# Editing a minibinder against an N-acetyltransferase domain

The target is an N-acetyltransferase domain-containing protein from Gammaproteobacteria, possibly just one domain of it: MTIPNSLIIEVLNPIKLPLIKKLYKAHYPSGRAKKDELIITASREGVIVALLRLKTVEQYRLLTGMLVIPEVRGTSVGRTLLEHCENKVFEDGDYCFAFSYLEKYYAQHGFETIDSHELPNSLKMAFQRYVVSGKDLIPMQFIPSKVSKRAL

The starting binder has 65 residues: MLSKKEVIKLKEDFFRFAIEEKGIPPEYFLAQEAESREEHLRELKNTIREHGLEEYFEEFLRRRQ

Backbone model:
Amino acid sequence: MTIPNSLIIEVLNPIKLPLIKKLYKAHYPSGRAKKDELIITASREGVIVALLRLKTVEQYRLLTGMLVIPEVRGTSVGRTLLEHCENKVFEDGDYCFAFSYLEKYYAQHGFETIDSHELPNSLKMAFQRYVVSGKDLIPMQFIPSKVSKRAL
Amino acid sequence: MLSKKEVIKLKEDFFRFAIEEKGIPPEYFLAQEAESREEHLRELKNTIREHGLEEYFEEFLRRRQ
């Protein structure tokens, strides 16, 4: 049940993809939303204020492109979006590559740090390329049992 | 001119400094999809500008000297 505070969390209607591209252009110009990605948005009074994407890689999904617009950063919006996804969207086979300074942020929402050797091969290849490029990334895997434990 | 790897390290070191030493919320630093040297530089500059972190960035640079 969604708390009635005007924040609506939903799967992006594909016709609205241009709104995501506009938000990225304004606030996250490196972001590259594609129509075939699973995109979850948080909206307030019909305006998208946060979003994240799950990019398919073989049978796995990679959490990427998370954006909270500047006006609501440091509020509960980002946490609320991740809590919704933790309970309703994330599943076995979901991963993220987090910058080391974001490890604790994602760990609060069901992701656990793993050794890069534990990554499935398709994700391991992508991860290695990012690390060779110079990014300080930590691979994390979504663990559904944490969600069950938190709910208790 | 800083190389791509040097820009990435500068950016990541500053974001870590901002979160860990200055307590800035992690949501300020969620952007992860930059690839080119120019994209990483833009990401660093935009983040500093959007959040008024110029004084923190100056302090960060002084400590690296």
């Amino acid at each position: 049940m969604t708390i009635p505070n005007s924040l609506i969390i939903e799967v992006l209607n594909p016709i609205k993809l241009p709104l995501i591209k506009k938000l990225y252009k304004a606030h996250y110009p490196s972001g590259r939303a594609k129509k075939d990605e699973l995109i979850i948005t948080a909206s307030r009074e019909g305006v998208i204020v946060a979003l994240l994407r799950l990019k398919t890689v073989e049978q796995y999904r990679l959490l990427t492109g998370m954006l909270v617009i500047p006006e609501v950063r440091g509020t509960s919006v980002g946490r609320t979006l991740l809590e919704h996804c933790e309970n309703k969207v994330f599943e076995d086979g979901d991963y993220c590559f987090a910058f080391s300074y974001l490890e604790k942020y994602y760990a609060q929402h069901g992701f656990e740090t793993i050794d890069s050797h534990e990554l499935p091969n398709s994700l391991k290849m992508a991860f290695q390329r990012y690390v060779v490029s110079g990014k300080d990334l930590i691979p994390m895997q979504f663990i559904p049992s944490k969600v069950s434990k938190r709910a208790l | 001119m800083l190389s791509k790897k040097e820009v990435i390290k500068l950016k990541e070191d500053f974001f870590r400094f901002a979160i860990e030493e200055k307590g800035i919320p992690p949501e300020y630093f969620l952007a992860q999809e930059a690839e080119s040297r120019e994209e990483h530089l833009r990401e660093l500059k935009n983040t500093i500008r959007e959040h008024g972190l110029e004084e923190y960035f100056e302090e960060f640079l002084r400590r690296r000297q």

The binder meets the site with two helices and the loop between them. Helix 1 lies against target Y101 and the stretch from V132 to D136. The loop runs across target Y28, M66, F99 and Y105, while helix 2 reaches target P70 and R73.

Every structure and effect on binding here is a computed prediction, and none is measured. Each mutant is built on the current lead, initially the starting binder, and compared with it. Residues belong to the binder unless marked as the target's.

## I8→V/A31→L/E43→D

Problem: What happens when a side chain on each helix shortens and a loop alanine grows?

Solution: The mutant ranks lower. L31 keeps alanine's contact with target Y28 and adds target L67, but V8 no longer holds target G134 and K135. D43 makes no stable contact where E43 grazed target Y28. The packing lost may outweigh the packing gained.

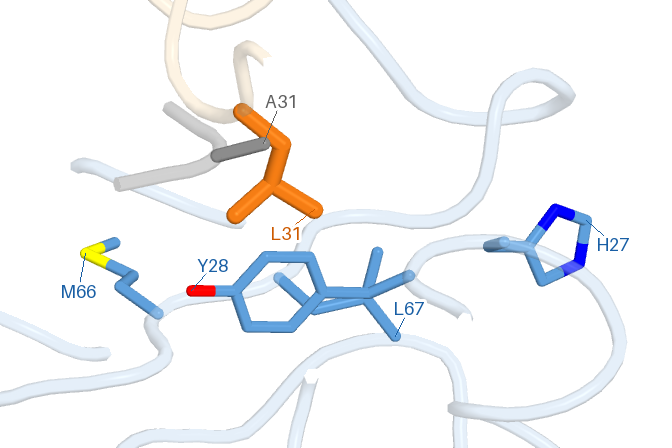
A31→L near target Y28 and L67, with the old side chain gray, the new one orange and target residues blue. The close-ups each come from a single predicted structure, whose polar contacts are dashed; the description keeps to bonds found in a majority of the models.

## Q32→M/H51→L

Problem: How do hydrophobic replacements fare in the loop and helix 2?

Solution: The predicted loss is large. Q32 made hydrogen bonds with target Y28, F97 and K135, whereas M32 only brushes that area. L51 cannot reproduce histidine's hydrogen bond to target R73. Polar contacts seem to be surrendered with little packing in return.

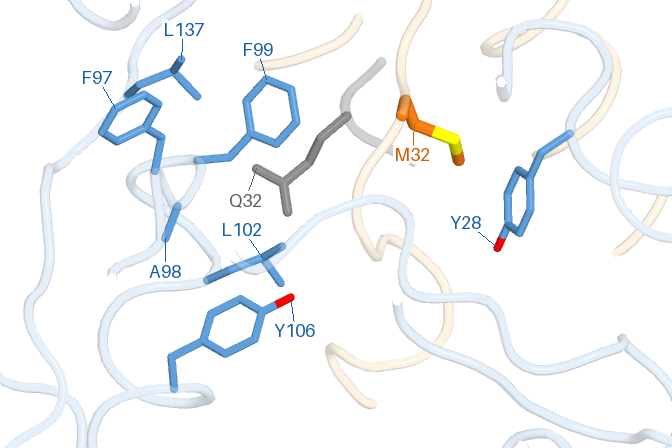
Q32→M among target Y28, F97 and F99.

## E12→H/I19→Q/E50→V

Problem: What follows from replacing a glutamate on each helix and making position 19 polar?

Solution: This mutant ranks far lower. H12 stays against target F99 and Y101 but lets go of target K135 and D136. V50 still touches target P70, without the charge for a salt bridge to target R73. Q19 trades packing on target Y101 for a hydrogen bond to its backbone. Any of these changes could contribute.

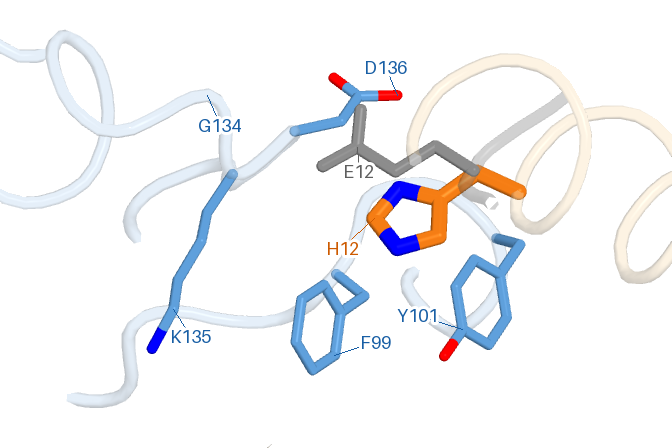
E12→H beside target F99, Y101, K135 and D136.

## E43→D/H51→L

Problem: What do a shorter acid and a leucine do together on helix 2?

Solution: They are predicted to impair binding. D43 finds a hydrogen bond to target S30, but position 51 loses its own to target R73, and E27 releases target R73 and G74. A looser hold on that target loop is a plausible cause.

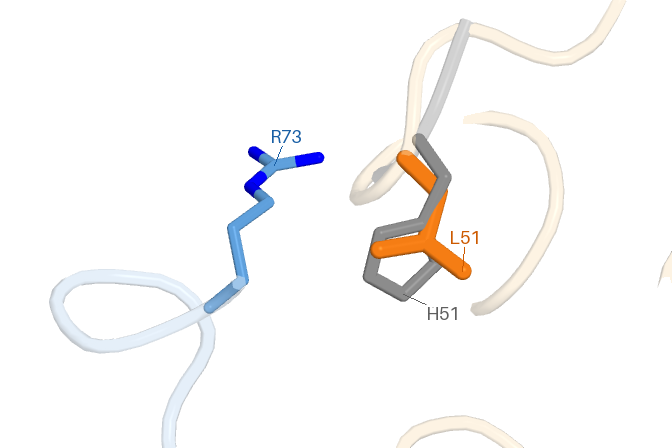
H51→L next to target R73.

## E27→D/Y28→F/Q32→M

Problem: How does the loop respond to a shorter acid, a ring without its hydroxyl and a methionine?

Solution: The mutant ranks higher and becomes the current lead, carrying all three edits forward. F28 extends its packing from target R73 to G74. D27 retains the hydrogen bond to target G74 but leaves target V68, G78 and Y105. Of glutamine's contacts, M32 keeps only a backbone hydrogen bond to target Y28. With so much shed, the contacts do not readily explain the gain.

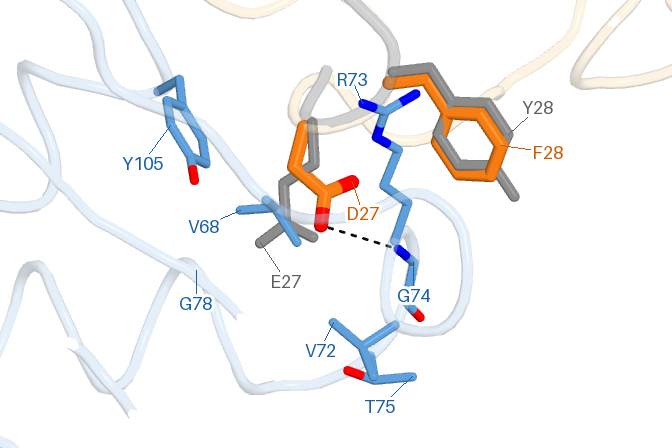
E27→D/Y28→F around target V68, R73, G74 and Y105.

## F28→Y/L30→A/H51→L

Problem: What if tyrosine returns to the loop, L30 shrinks and position 51 becomes leucine?

Solution: The result is far inferior by the score. L30 lay against target M66, V68, L102 and Y105, a hydrophobic patch of which alanine reaches only Y105. Y28 packs much as F28 did, L51 has no lasting contact, and D27 releases target R73 and G74. Uncovering the patch may be costly, though this mutant alone cannot show it.

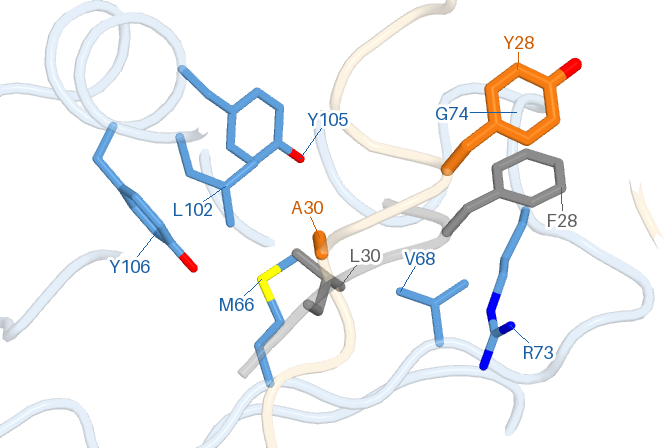
L30→A/F28→Y with target M66, R73, L102 and Y105.

## K4→E/L30→F/M32→F

Problem: What comes of a charge reversal on helix 1 plus two new rings in the loop?

Solution: It is a predicted loss. F30 covers most of leucine's patch but misses target V68, and F32 loses the backbone hydrogen bond to target Y28. Position 4 is peripheral with either charge. The rigid rings may fit less well than the aliphatic chains they replace.

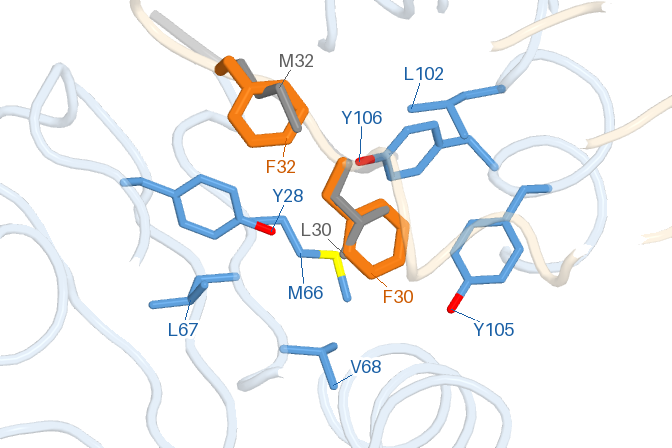
L30→F/M32→F near target Y28, M66, V68 and Y105.

## E43→D/E50→S

Problem: Does shortening two glutamates on helix 2 matter?

Solution: The mutant is inferior by the score. D43 again hydrogen bonds to target S30, but the small, neutral S50 gives up both packing on target P70 and the salt bridge to target R73. The exchange appears unfavorable in this pose.

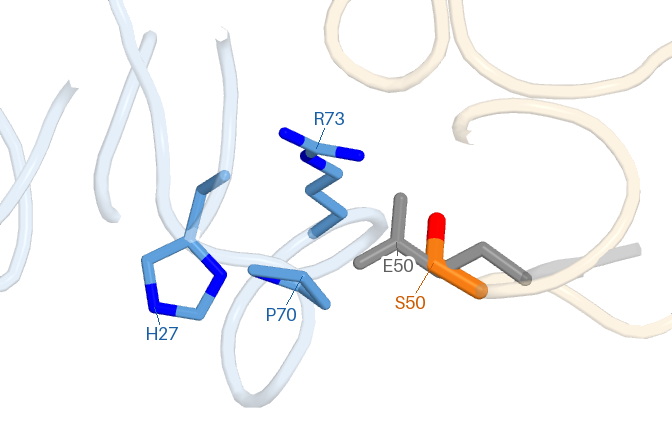
E50→S near target H27, P70 and R73.

## M32→F/A34→G/H51→L

Problem: How do phenylalanine and glycine in the loop combine with leucine on helix 2?

Solution: The ranking is essentially unchanged, so the current lead stays. F32 swaps a backbone hydrogen bond for packing on target F99, G34 loses its bond to target K135, and L51 leaves target P70 and R73. A new salt bridge from E20 to target K104 may help offset these losses.

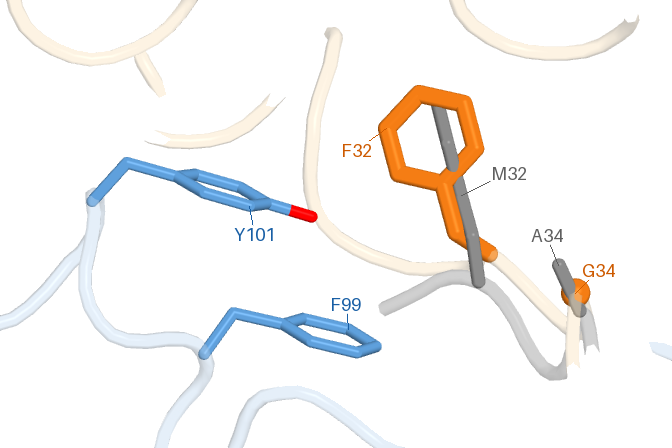
M32→F/A34→G by target F99 and Y101, with the old binder laid onto the new pose.

## D27→N/L30→R/E50→I

Problem: What happens when two acids become neutral and a loop leucine becomes arginine?

Solution: The mutant ranks far lower. Its pose is too uncertain for contacts to be read. Placing a charge at a hydrophobic patch and removing two acids near target R73 are both chemically plausible causes.

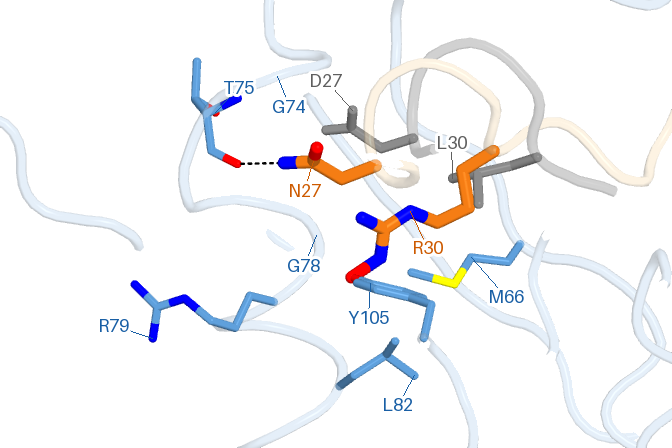
L30→R/D27→N with target M66, G74, L82 and Y105.

## F15→K/M32→Q/E50→S

Problem: How does the binder fare with lysine on helix 1, glutamine back in the loop and serine on helix 2?

Solution: Binding is predicted to be greatly impaired. K15 still packs against target Y101 and adds a hydrogen bond to it. However, Q32 fails to recover its original network, S50 leaves target P70 and R73, and E33 and A34 lose hydrogen bonds. The damage may be spread over several places.

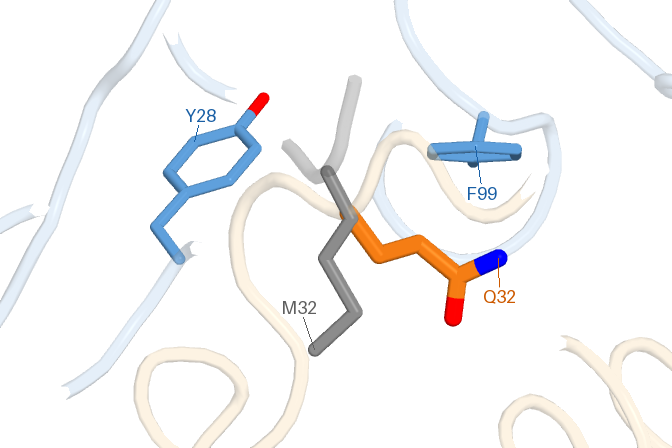
M32→Q beside target Y28 and F99.

## F28→Y/H51→L

Problem: What do the loop tyrosine and helix 2 leucine do when L30 stays?

Solution: They are predicted to improve binding, and both enter the current lead. Y28 keeps its packing and adds a hydrogen bond to the backbone of target R73. E20 pairs with target K104, while L51 makes no stable contact.

This mutant differs from F28→Y/L30→A/H51→L only at position 30. That isolates L30→A as very costly in this background, probably through lost hydrophobic packing.

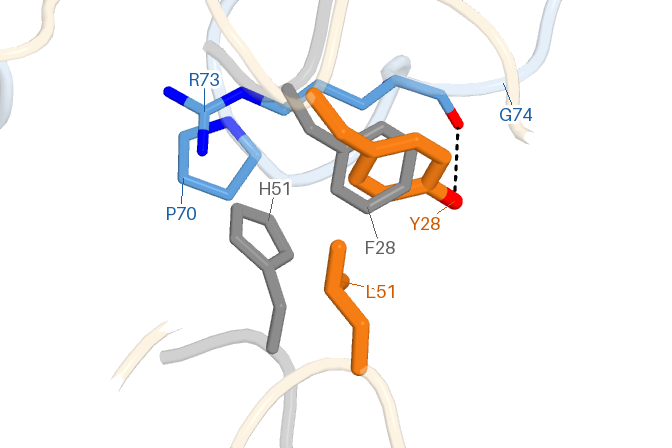
F28→Y/H51→L near target P70, R73 and G74.

## F15→H/D27→V/A31→L

Problem: What is the effect of histidine on helix 1 alongside a more hydrophobic loop?

Solution: A large predicted loss follows, and the pose shifts. H15 adds a hydrogen bond to target Y101, and L31 reaches target G65 and M66. V27 moves to target M66 and G78, abandoning aspartate's bond to target G74, and the E20 salt bridge disappears. The new packing apparently fails to make up for what it displaces.

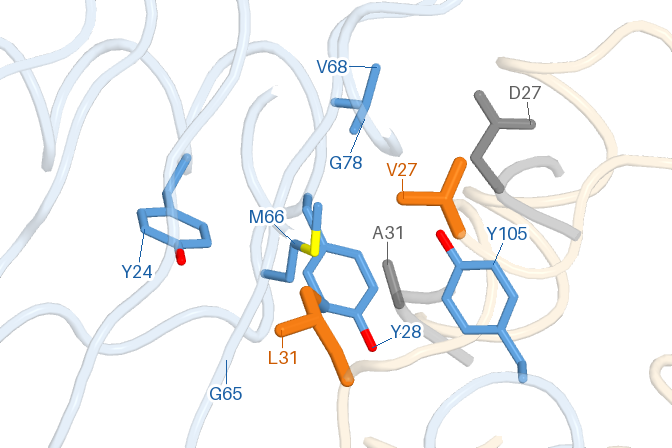
D27→V/A31→L among target Y28, G65, M66 and G78.

## K4→R/A34→D

Problem: What do arginine near the start of helix 1 and an extra loop acid bring?

Solution: The mutant is far inferior by the score. Both positions go from glancing contact to hydrogen bonding, R4 with target S133 and D34 with target K135. The binder also shifts, separating E20 from target K104 and D27 from target V68. These mixed changes leave the size of the drop unexplained.

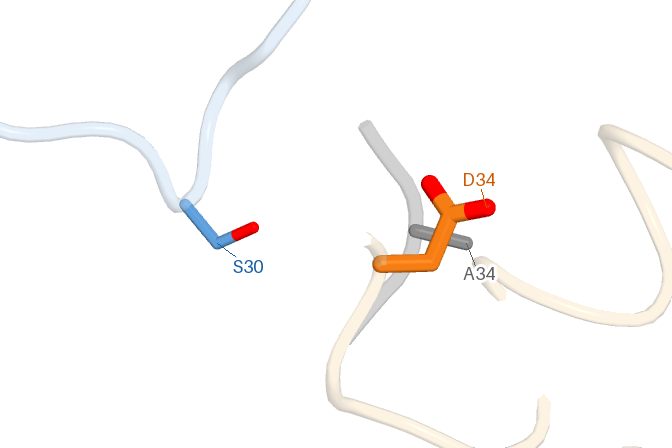
A34→D near target S30, with the old binder superimposed on the new pose.

## A31→F/E33→M/E43→D

Problem: How do two large hydrophobic loop residues combine with a shorter acid on helix 2?

Solution: This is a predicted gain, and all three edits join the current lead in a shifted pose. E33 lay along target Y28, P29 and S30, whereas M33 nestles against target Y24, Y28, R53, G65 and L67, plausibly a good setting for a flexible nonpolar chain.

Position 31 moves from target Y28 to target R73. Where E43 had no lasting contact, D43 hydrogen bonds to target Y28 and forms a salt bridge with target R73. Since E43→D also appears in lower-ranking mutants, any benefit from it probably depends on its partners.

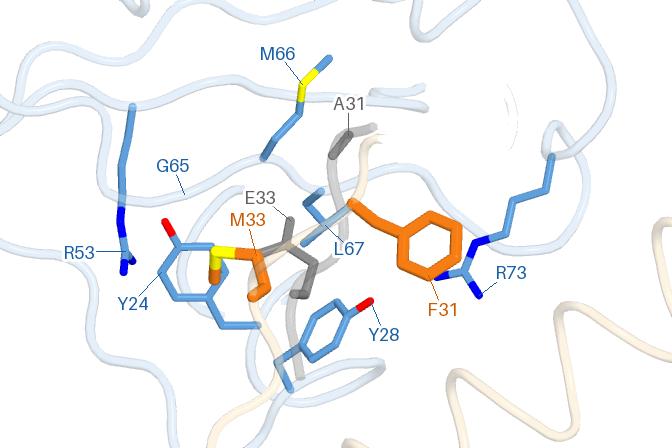
E33→M/A31→F with target Y24, Y28, L67 and R73, the old binder overlaid on the new pose.

## I8→R/A34→V

Problem: What if helix 1 gains an arginine and a loop alanine becomes branched?

Solution: The mutant ranks far lower. R8 stays on target K135 and bonds to the backbone of target S133. V34 trades target Y28 for target F97, Y130 and L137, while M32 comes off target G65 and M66. Valine may pull the loop out of place, but its effect cannot be separated from arginine's.

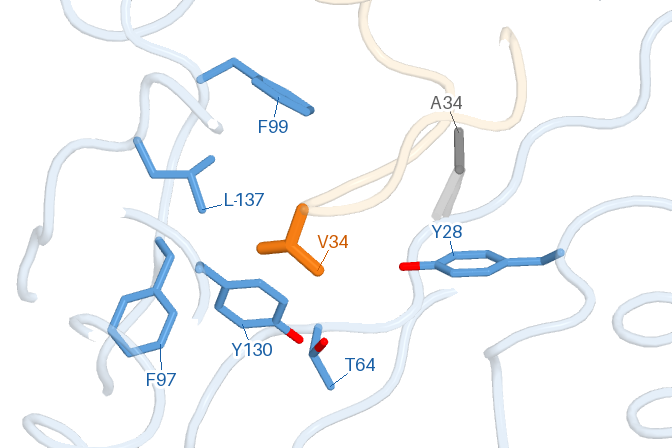
A34→V among target F97, Y130 and L137, with the old binder fitted onto the new pose.

## E12→M/Y28→T/F31→L

Problem: What results from methionine on helix 1 and two fewer rings in the loop?

Solution: The edits are predicted to impair binding severely. M12 loses contact with target K135 and the hydrogen bond to target D136. T28 only skims target R73 and G74, where tyrosine was bonded to G74. L31 still meets target R73. Removing the like-charge pairing with target D136 seems not to compensate.

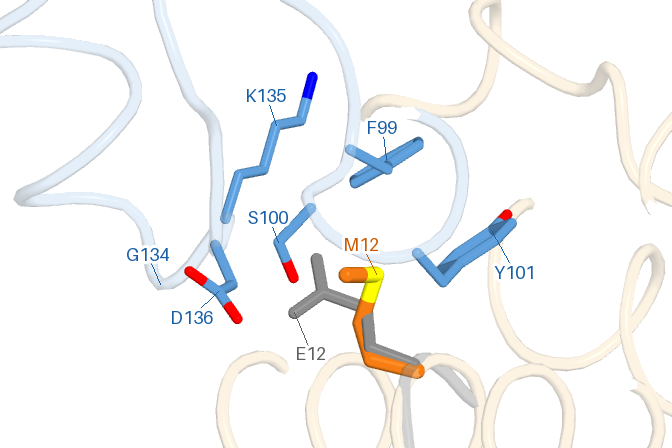
E12→M beside target F99, Y101, K135 and D136.

## The final design

The best design is the A31→F/E33→M/E43→D mutant, which ranks far higher than the start and has a confidently predicted interface. Its net edits are E27→D/A31→F/Q32→M/E33→M/E43→D/H51→L, with position 28 back at tyrosine.

Final sequence: MLSKKEVIKLKEDFFRFAIEEKGIPPDYFLFMMAESREEHLRDLKNTIRELGLEEYFEEFLRRRQ

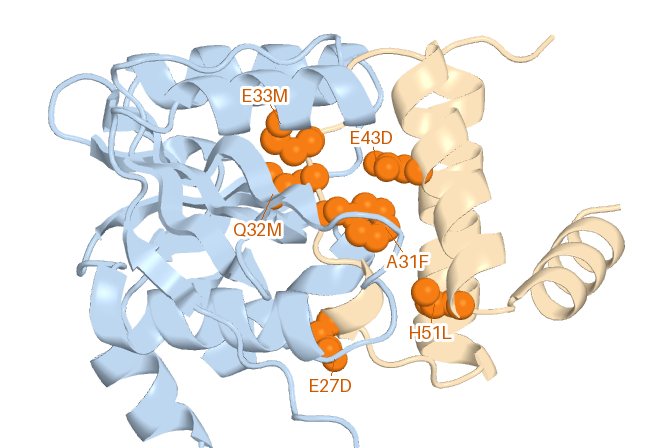
The final complex, with the target pale blue, the binder pale orange and side chains that differ from the start as orange spheres.

## What this target wants

The predictions most clearly favor leucine at binder position 30, which finally sits against target M66, G78, L82, L102, Y105 and Y106. Alanine is costly there, and mutants carrying phenylalanine or arginine also rank lower.

Other preferences are inferred from combined edits. In the loop, the predictions favor aspartate at 27, aromatic rings at 28 and 31 beside target R73 to T75, and methionines at 32 and 33 along target G65 to L67. A small residue suits position 34. On helix 1, they favor keeping I8, F15 and I19 for packing, with E12 and R16 making polar contacts to target D136. On helix 2, they favor acids at 43 and 50, near target R73 and P70.

The predictions argue against aspartate or valine at 34, and against stripping the acids from 12, 27 or 50. Context matters too: Q32→M, E43→D and H51→L all appear in lower-ranking mutants as well as in the final design, so each is favored only in suitable company.